# Editing a minibinder against Cmr5

The target is the CRISPR type III-B/RAMP module-associated protein Cmr5 from a Candidatus Verstraetearchaeota archaeon.

Target sequence: MSRENERLAIELNKGLAKLGDALINFLFSSAKTKATNTPTGGRVPNKVLSKALKYANICLDMFSYGELKDKADLVEAIIAYAWLNRILTLQELEEILVAYLRRLQFNSLELEKELLAKGFASVLKTIIERLSVLHGQT

Starting binder sequence: QFDEEAAAAEFARDLEAALKEAARHDPALFAVRRRYLDDPETQEQYGKYPALRALLERVKRRGLDDFAADD

Folding the sequences together gives this model.
Amino acid sequence: MSRENERLAIELNKGLAKLGDALINFLFSSAKTKATNTPTGGRVPNKVLSKALKYANICLDMFSYGELKDKADLVEAIIAYAWLNRILTLQELEEILVAYLRRLQFNSLELEKELLAKGFASVLKTIIERLSVLHGQT
Amino acid sequence: QFDEEAAAAEFARDLEAALKEAARHDPALFAVRRRYLDDPETQEQYGKYPALRALLERVKRRGLDDFAADD
């Protein structure tokens, strides 16, 4: 890692994770409602976020996150950082989730969790791709 | 460093814009978003930040029609 990359290392912390939790649950409620045309909502389980991180299979070297012990907190912090730094808008985040949740068959909670994990994995991949372009071009 | 209060204020602005859009175009979505914000866990989580607490207070005071008419 160059000194310039080290100086630009992205610090993730509990504050970002707390904000990310707020963003994610709001976004899930909104995206599921749009995808199903049914007023519905809920909270995203930590297991779904952990699975999303696994599915994304992304390099985390650009982040400094020693404060975050939980994979779900790390996902929350990454998403909050990306939103705050205009890597993604709330609308873009919502649209990605809607695209996956539209594949939902109404009779399977397990399918919903799987689609949501894939949707958040796509969000994470998008964030890393955009951040890599920014760092690689500088 | 990370300014958590400023970040929460920016989130409050984006969230209020999302509420206004729903109030104008999708009342069912507005009701879901409002119900989420009325949840006690959300109230405690958001209420730690002045800008989000102010939004929560506006949501409690104002109904669908007030949000839909807002500039």

All structures and binding outcomes here are computed predictions, not experimental measurements.

## A7I, L15Y and E41P

With the edits A7I, L15Y and E41P, the binder scores far below the starting design, which remains the running best. Originally, A7 and L15 in the binder's first helix pack against target L84 and F26, while E41 in its third helix forms a salt bridge with target R43. The new design has no reliable pose. Larger side chains may crowd the hydrophobic contacts, and proline removes a charge and can disturb a helix, but these effects cannot be separated.

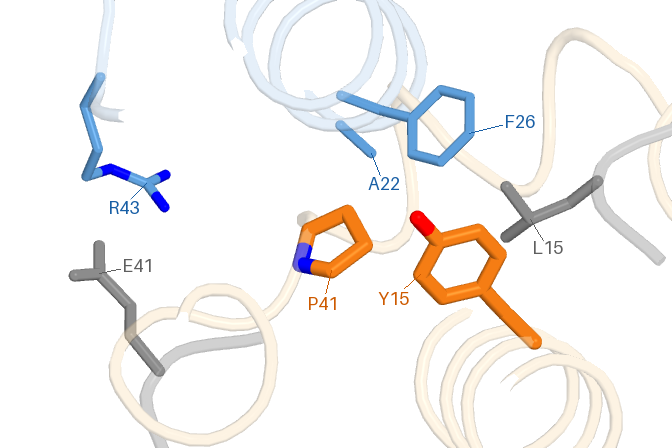
L15Y and E41P near target A22, F26 and R43, with the variant laid onto the earlier pose, old side chains gray, new ones orange and target residues blue. Each close-up shows one of several predicted models, with close polar atoms joined by dashes; a bond that most other predictions lack is treated as absent in the text.

## Y36H and Y46F

The design carrying Y36H and Y46F is predicted to bind worse than the running best. Y36, in the binder's second helix, rests on target N25 and F26, and Y46, in the third, on target A22. No convincing placement emerges after the edits. Histidine's smaller, more polar ring may cover target F26 less well, although the hydroxyl at binder position 46 disappears at the same time.

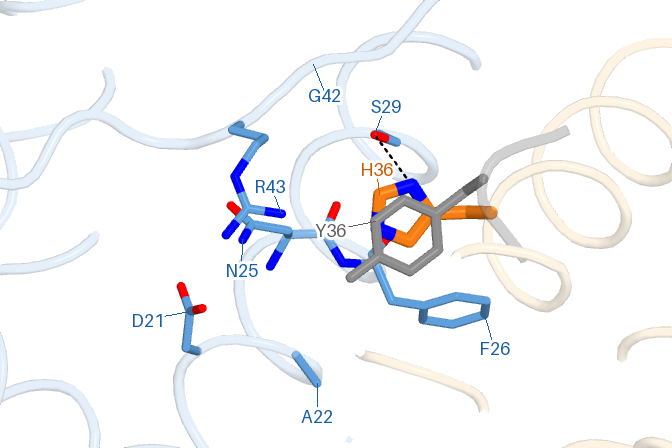
Y36H among target D21, A22, N25, F26, S29, G42 and R43.

## D14G, R33L and Y36V

Predicted affinity decreases with D14G, R33L and Y36V. In the running best, binder D14 hydrogen-bonds to target W83 and touches target L90. Binder R33 lies against target F26, hydrogen-bonds to target S30 and pairs with target E94. Glycine and leucine cannot make those side-chain polar bonds, and valine lacks tyrosine's broad ring. Any of these losses could explain why the design finds no dependable pose.

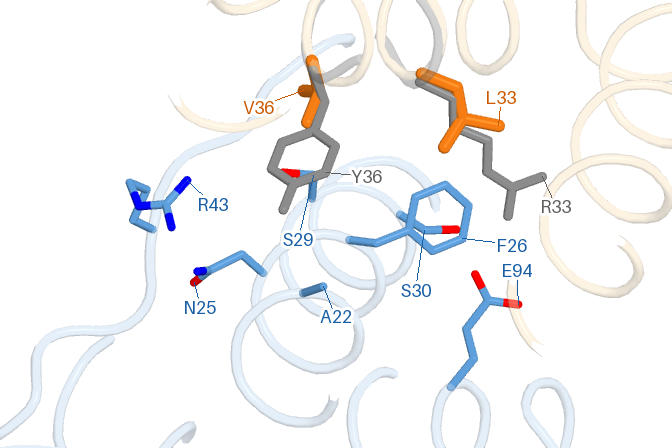
Y36V and R33L, laid onto the earlier pose, near target A22, N25, F26, S29, S30, R43 and E94.

## A28V and A31E

A28V and A31E give a better predicted binder, which becomes the running best. Neither alanine, both in the binder's second helix, has a steady target contact. The new V28 reaches P39 in a target loop, a nonpolar surface suited to valine, while E31 still makes no lasting contact. Binder Y36 also gains packing against target R43, and binder T42 a hydrogen bond to it. Valine offers the more direct explanation, but its effect is not isolated.

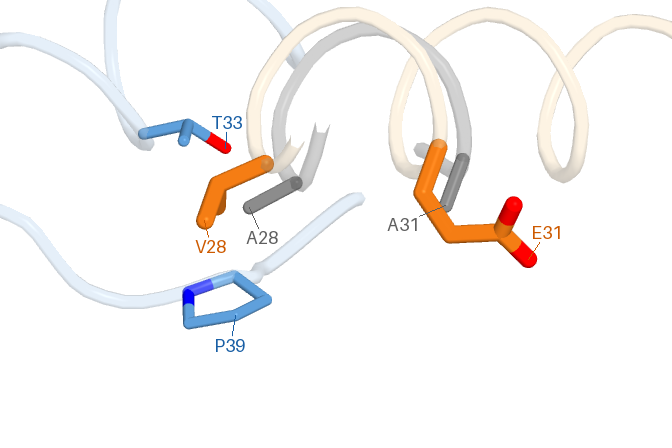
A28V and A31E beside target T33 and P39.

## E4F and Y46F

Combining E4F with Y46F yields a design that scores far below the running best. Binder E4 only grazes target G15, and binder Y46 sits against target A22. The edits exchange a charge for a bulky hydrophobic ring and remove a hydroxyl, leaving the pose uncertain. The old contacts do not account for so large a drop.

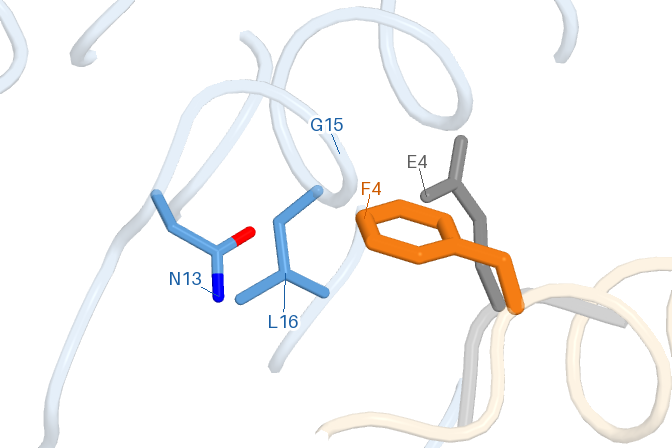
E4F, laid onto the earlier pose, near target N13, G15 and L16.

## V32H, R33P and Y36H

The edits V32H, R33P and Y36H make a much poorer predicted binder. All fall in the binder's second helix, where V32 packs against target S29, T33 and P39, R33 engages target F26, S30 and E94, and Y36 covers target N25, F26 and R43. The altered binder cannot be placed reliably. Proline probably disrupts this contact-rich helix, and histidine may be too bulky for the space that valine occupies.

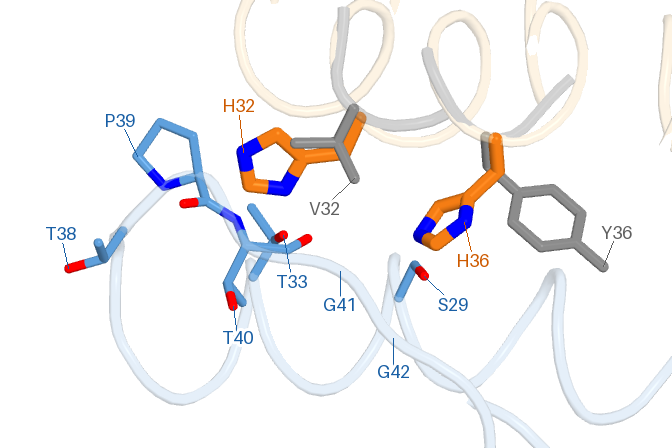
Y36H and V32H, laid onto the earlier pose, near target S29, T33, T38, P39, T40, G41 and G42.

## Y36M, D39E and T42Q

With Y36M, D39E and T42Q, predicted affinity decreases sharply. Each original residue contacts target R43: Y36 by packing, D39 by a salt bridge from a binder loop, and T42 by a hydrogen bond. No trustworthy pose remains. Glutamate and glutamine keep the capacity for polar bonds but have a longer reach, which may spoil the geometry. Methionine also removes the flat ring that lies against target N25 and F26.

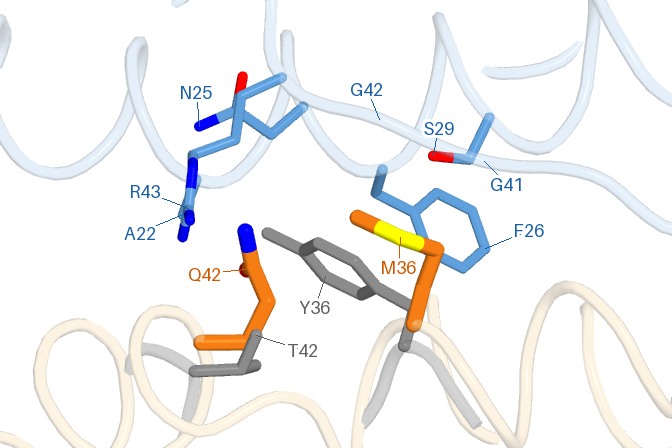
Y36M and T42Q among target A22, N25, F26, S29, G41, G42 and R43.

## D14Q and Y49W

The design with D14Q and Y49W scores above the running best and replaces it. Q14 keeps aspartate's hydrogen bond to target W83 and its contact with target L90, and the longer side chain now also packs against that tryptophan. In a binder loop, Y49 scarcely reaches target K18, whereas W49 spreads over target K18, L19 and A22. Binder Y46 gains a hydrogen bond to the backbone of target A22.

The added packing plausibly outweighs what is lost: the salt bridges from binder E10 and D39 to target R86 and R43, respectively, and binder Y36's contact with target R43.

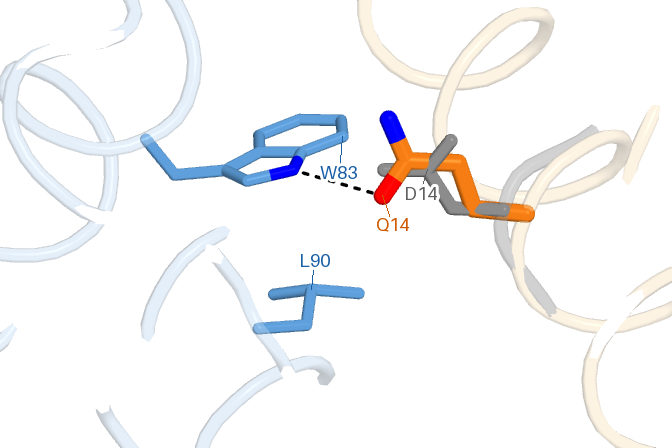
D14Q beside target W83 and L90.

## A7Y and F11L

After A7Y and F11L, the binder is predicted to bind far worse. Y7 extends alanine's contact with target L84 to target L16 and L19. However, binder F11 fills a hydrophobic patch formed by target L19, A22, L23, W83 and L90, and L11 reaches only the tryptophan. Despite some gains elsewhere, binder F2, E4 and W49 lose contacts with target L84, K18 and A22, respectively. Leucine probably underfills the patch, and the new tyrosine may displace its neighbors.

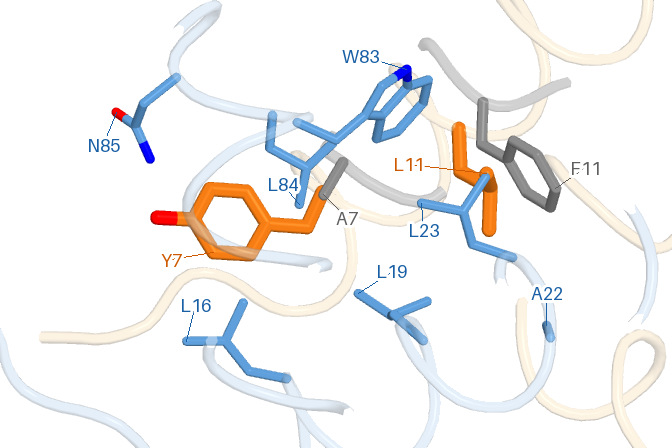
F11L and A7Y among target L16, L19, A22, L23, W83, L84 and N85.

## Q14I, R33W and Y46I

Q14I, R33W and Y46I together score far below the running best. Hydrophobic side chains replace the binder's hydrogen-bonding partners for target W83, S30 and the A22 backbone, and the salt bridge to target E94 can no longer form. The pose is unresolved. Added hydrophobicity may be of little use when the shapes differ this much and polar groups are left unpaired.

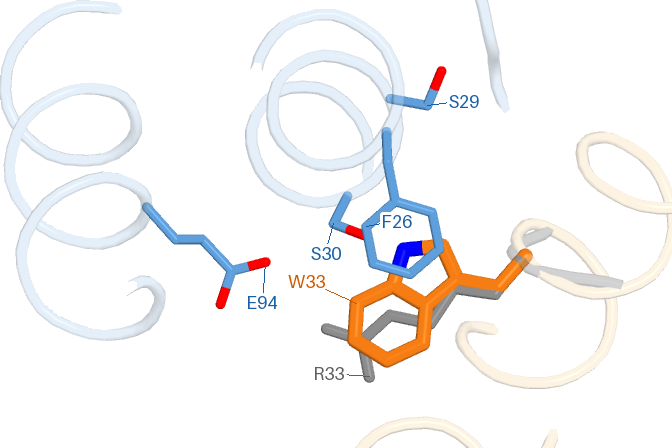
R33W, laid onto the earlier pose, near target F26, S29, S30 and E94.

## F2G, E4K and Y36R

A much poorer predicted binder results from F2G, E4K and Y36R, and it has no well-defined pose. Glycine removes the ring that binder F2 places against target G15, L16 and L84. Binder E4 forms a salt bridge with target K18 in the running best, so lysine could turn attraction into repulsion. Arginine replaces the ring on target N25 and F26 and may bring a positive charge close to target R43.

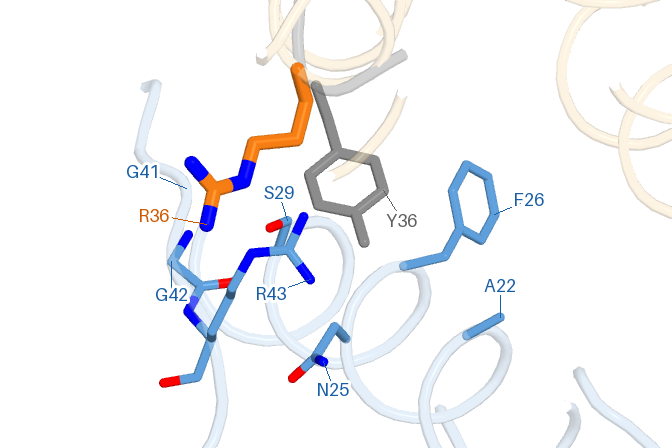
Y36R, laid onto the earlier pose, near target A22, N25, F26, S29, G41, G42 and R43.

## F2Y and E10Q

Predicted affinity decreases steeply with F2Y and E10Q. Y2 retains the packing against target G15, L16 and L84 and adds a hydrogen bond to the glycine's backbone. Q10 touches target W83 as E10 does. Binder Y36 and D39 gain polar bonds to target R43, while binder E4 loses its salt bridge to target K18 and binder W49 leaves target A22. These modest shifts do not clearly explain the drop, but they show that extra hydrogen bonds need not improve a prediction.

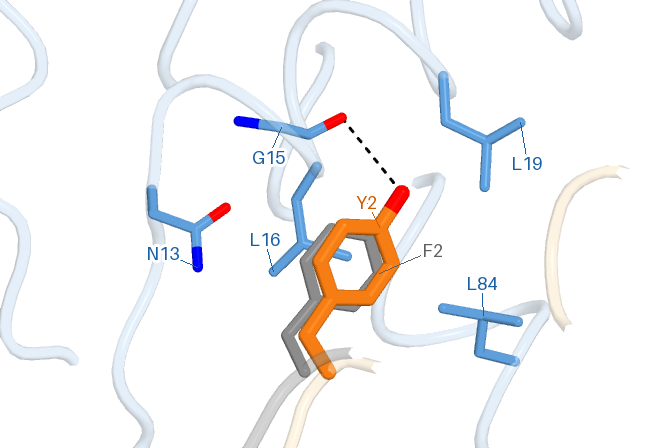
F2Y among target N13, G15, L16, L19 and L84.

## E10R, V32G and Y36F

The design with E10R, V32G and Y36F is predicted to bind better and becomes the running best. Where E10 only packs against target W83, R10 packs against target W83 and L84 and hydrogen-bonds to their backbones, though it approaches the like charge of target R86. F36 keeps the ring on target N25 and F26 and adds target S29.

G32 gives up most of valine's contact with target T33 and P39. This may let the target loop settle closer, since binder V28 now reaches target N37 and T38, and binder E31 meets target P39. Binder F11 and L29 lose contact with target L19 and S30, respectively.

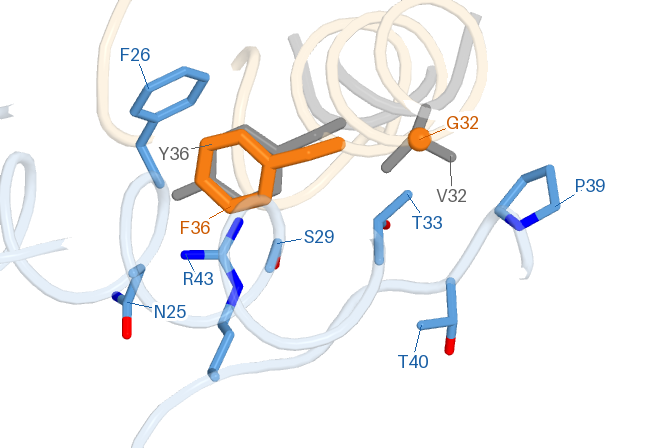
Y36F and V32G among target N25, F26, S29, T33, P39, T40 and R43.

## R10E and V28A

Reversing two earlier edits, R10E and V28A leave predicted affinity about the same, and the running best stands. E10 retains only the packing against target W83, and A28 merely brushes the target loop that valine contacts. Unless the effects cancel, neither larger side chain is essential here. This suggests that the preceding gain owes more to V32G, Y36F or both.

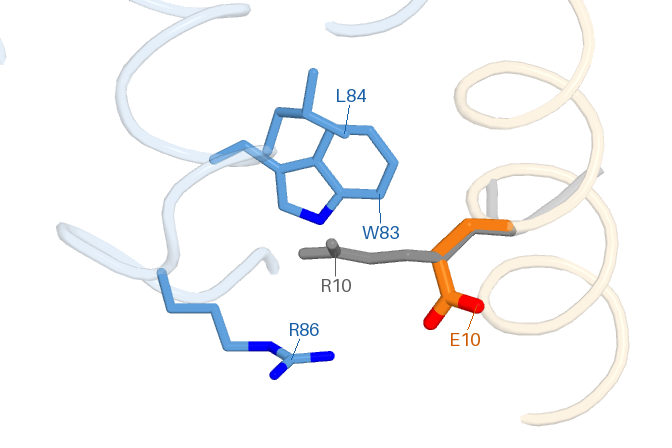
R10E beside target W83, L84 and R86.

## E31S and R33H

With E31S and R33H, the design scores level with the running best and is not carried forward. S31 touches target P39 as glutamate does. H33 packs against target F26 and S30, giving up arginine's hydrogen bond and its salt bridge to target E94, but also avoiding the like charge near target K34. Binder F11 and R35 pick up target F26 and T40, while binder R10 loses its packing on target L84. The salt bridge appears dispensable in this setting.

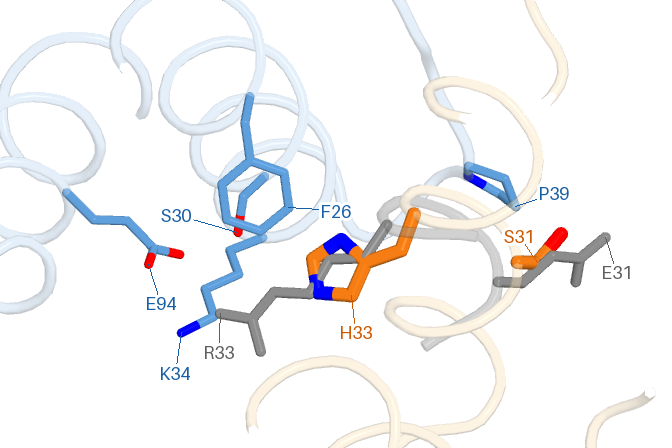
R33H and E31S among target F26, S30, K34, P39 and E94.

## L15M, L29V and Y46F

L15M, L29V and Y46F produce a comparable predicted binder, so the running best is unchanged. M15 preserves leucine's contact with target F26, which binder F11 now also reaches. The shorter V29 keeps target K34 but loses target T33. F46 still packs against target A22 without the backbone hydrogen bond. Its tolerance here suggests that Y36H and E4F drive the earlier losses involving Y46F, although the surrounding sequence differs.

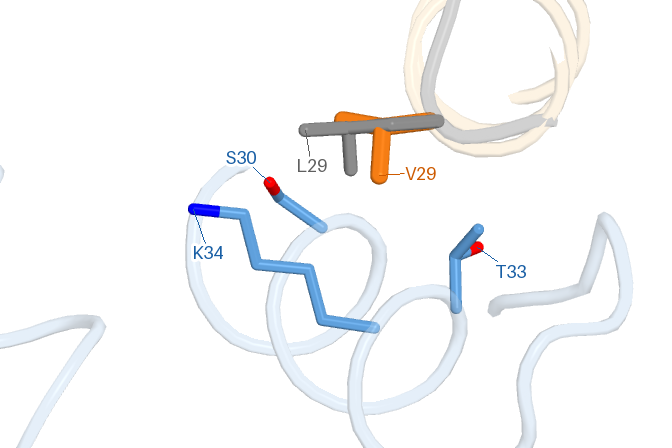
L29V beside target S30, T33 and K34.

## L29Q and W49D

The pair L29Q and W49D is predicted to bind much worse. Q29 trades leucine's packing on target T33 and K34 for hydrogen bonds to target S30 and the K34 backbone. D49 makes no steady contact, abandoning the surface on target K18, L19 and A22 that tryptophan covers. Other contacts rearrange, with binder F11 losing target L90. The missing tryptophan is a likely cause, though glutamine may contribute.

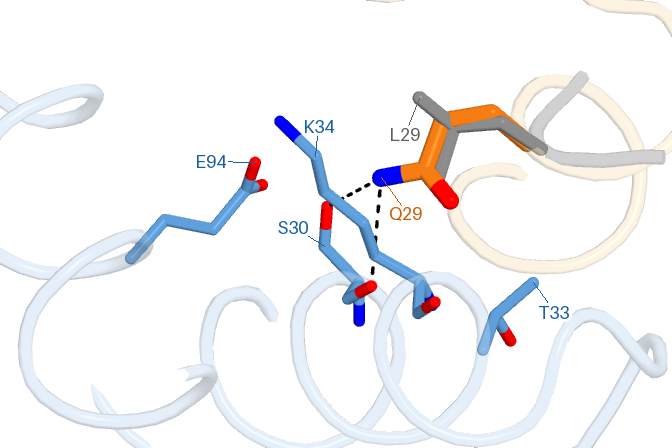
L29Q among target S30, T33, K34 and E94.

## E4R, E41I and Y46P

E4R, E41I and Y46P give a design that scores far below the running best. The pose shifts: R4 and P46 have no stable target contacts, and I41 lies against target L90. The salt bridges to target K18 and R43 are gone, as is tyrosine's hold on target A22, and binder F2 and R10 also lose contacts. Removing these charge pairs while putting proline into the third helix probably undermines the original arrangement.

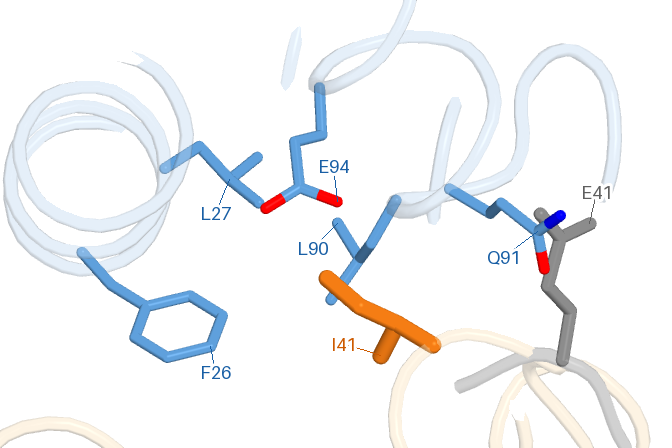
E41I, with the old binder laid onto the new pose, and target F26, L27, L90, Q91 and E94.

## The final design

The overall best carries E10R, D14Q, A28V, A31E, V32G, Y36F and Y49W. It is predicted to bind far better than the starting design, with a confidently modelled interface.

Final binder sequence: QFDEEAAAARFARQLEAALKEAARHDPVLFEGRRRFLDDPETQEQYGKWPALRALLERVKRRGLDDFAADD

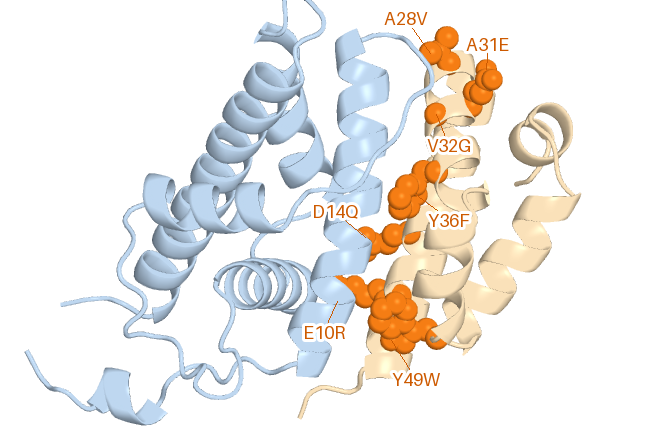
The final complex, with the target pale blue, the binder pale orange and side chains that differ from the start as orange spheres.

## What the predictions favor

Because the edits come in groups, preferences at individual positions are inferences. The predictions favor aromatic side chains on the target's helical face: binder F11 against target A22, L23, W83 and L90, binder F36 against target N25, F26 and S29, and binder W49 against target K18, L19 and A22. Binder F2 covers the patch around target L16 and L84, and either tyrosine or phenylalanine at binder position 46 suits target A22.

Around these rings, the favored binder has glutamine at 14 to bond with and pack against target W83, leucine or methionine at 15, and leucine or valine at 29. Small residues remain at 7 and 32, while 10, 28, 31 and 33 allow some variation. Binder E4 and E41 complement target K18 and R43, and every design that replaces either scores lower.

The predictions argue against prolines in the contacting helices, bulky residues at binder positions 7 and 32, and smaller or charged replacements for the main rings. Across these designs, well-fitted packing is a better guide to predicted affinity than added hydrogen bonds or salt bridges.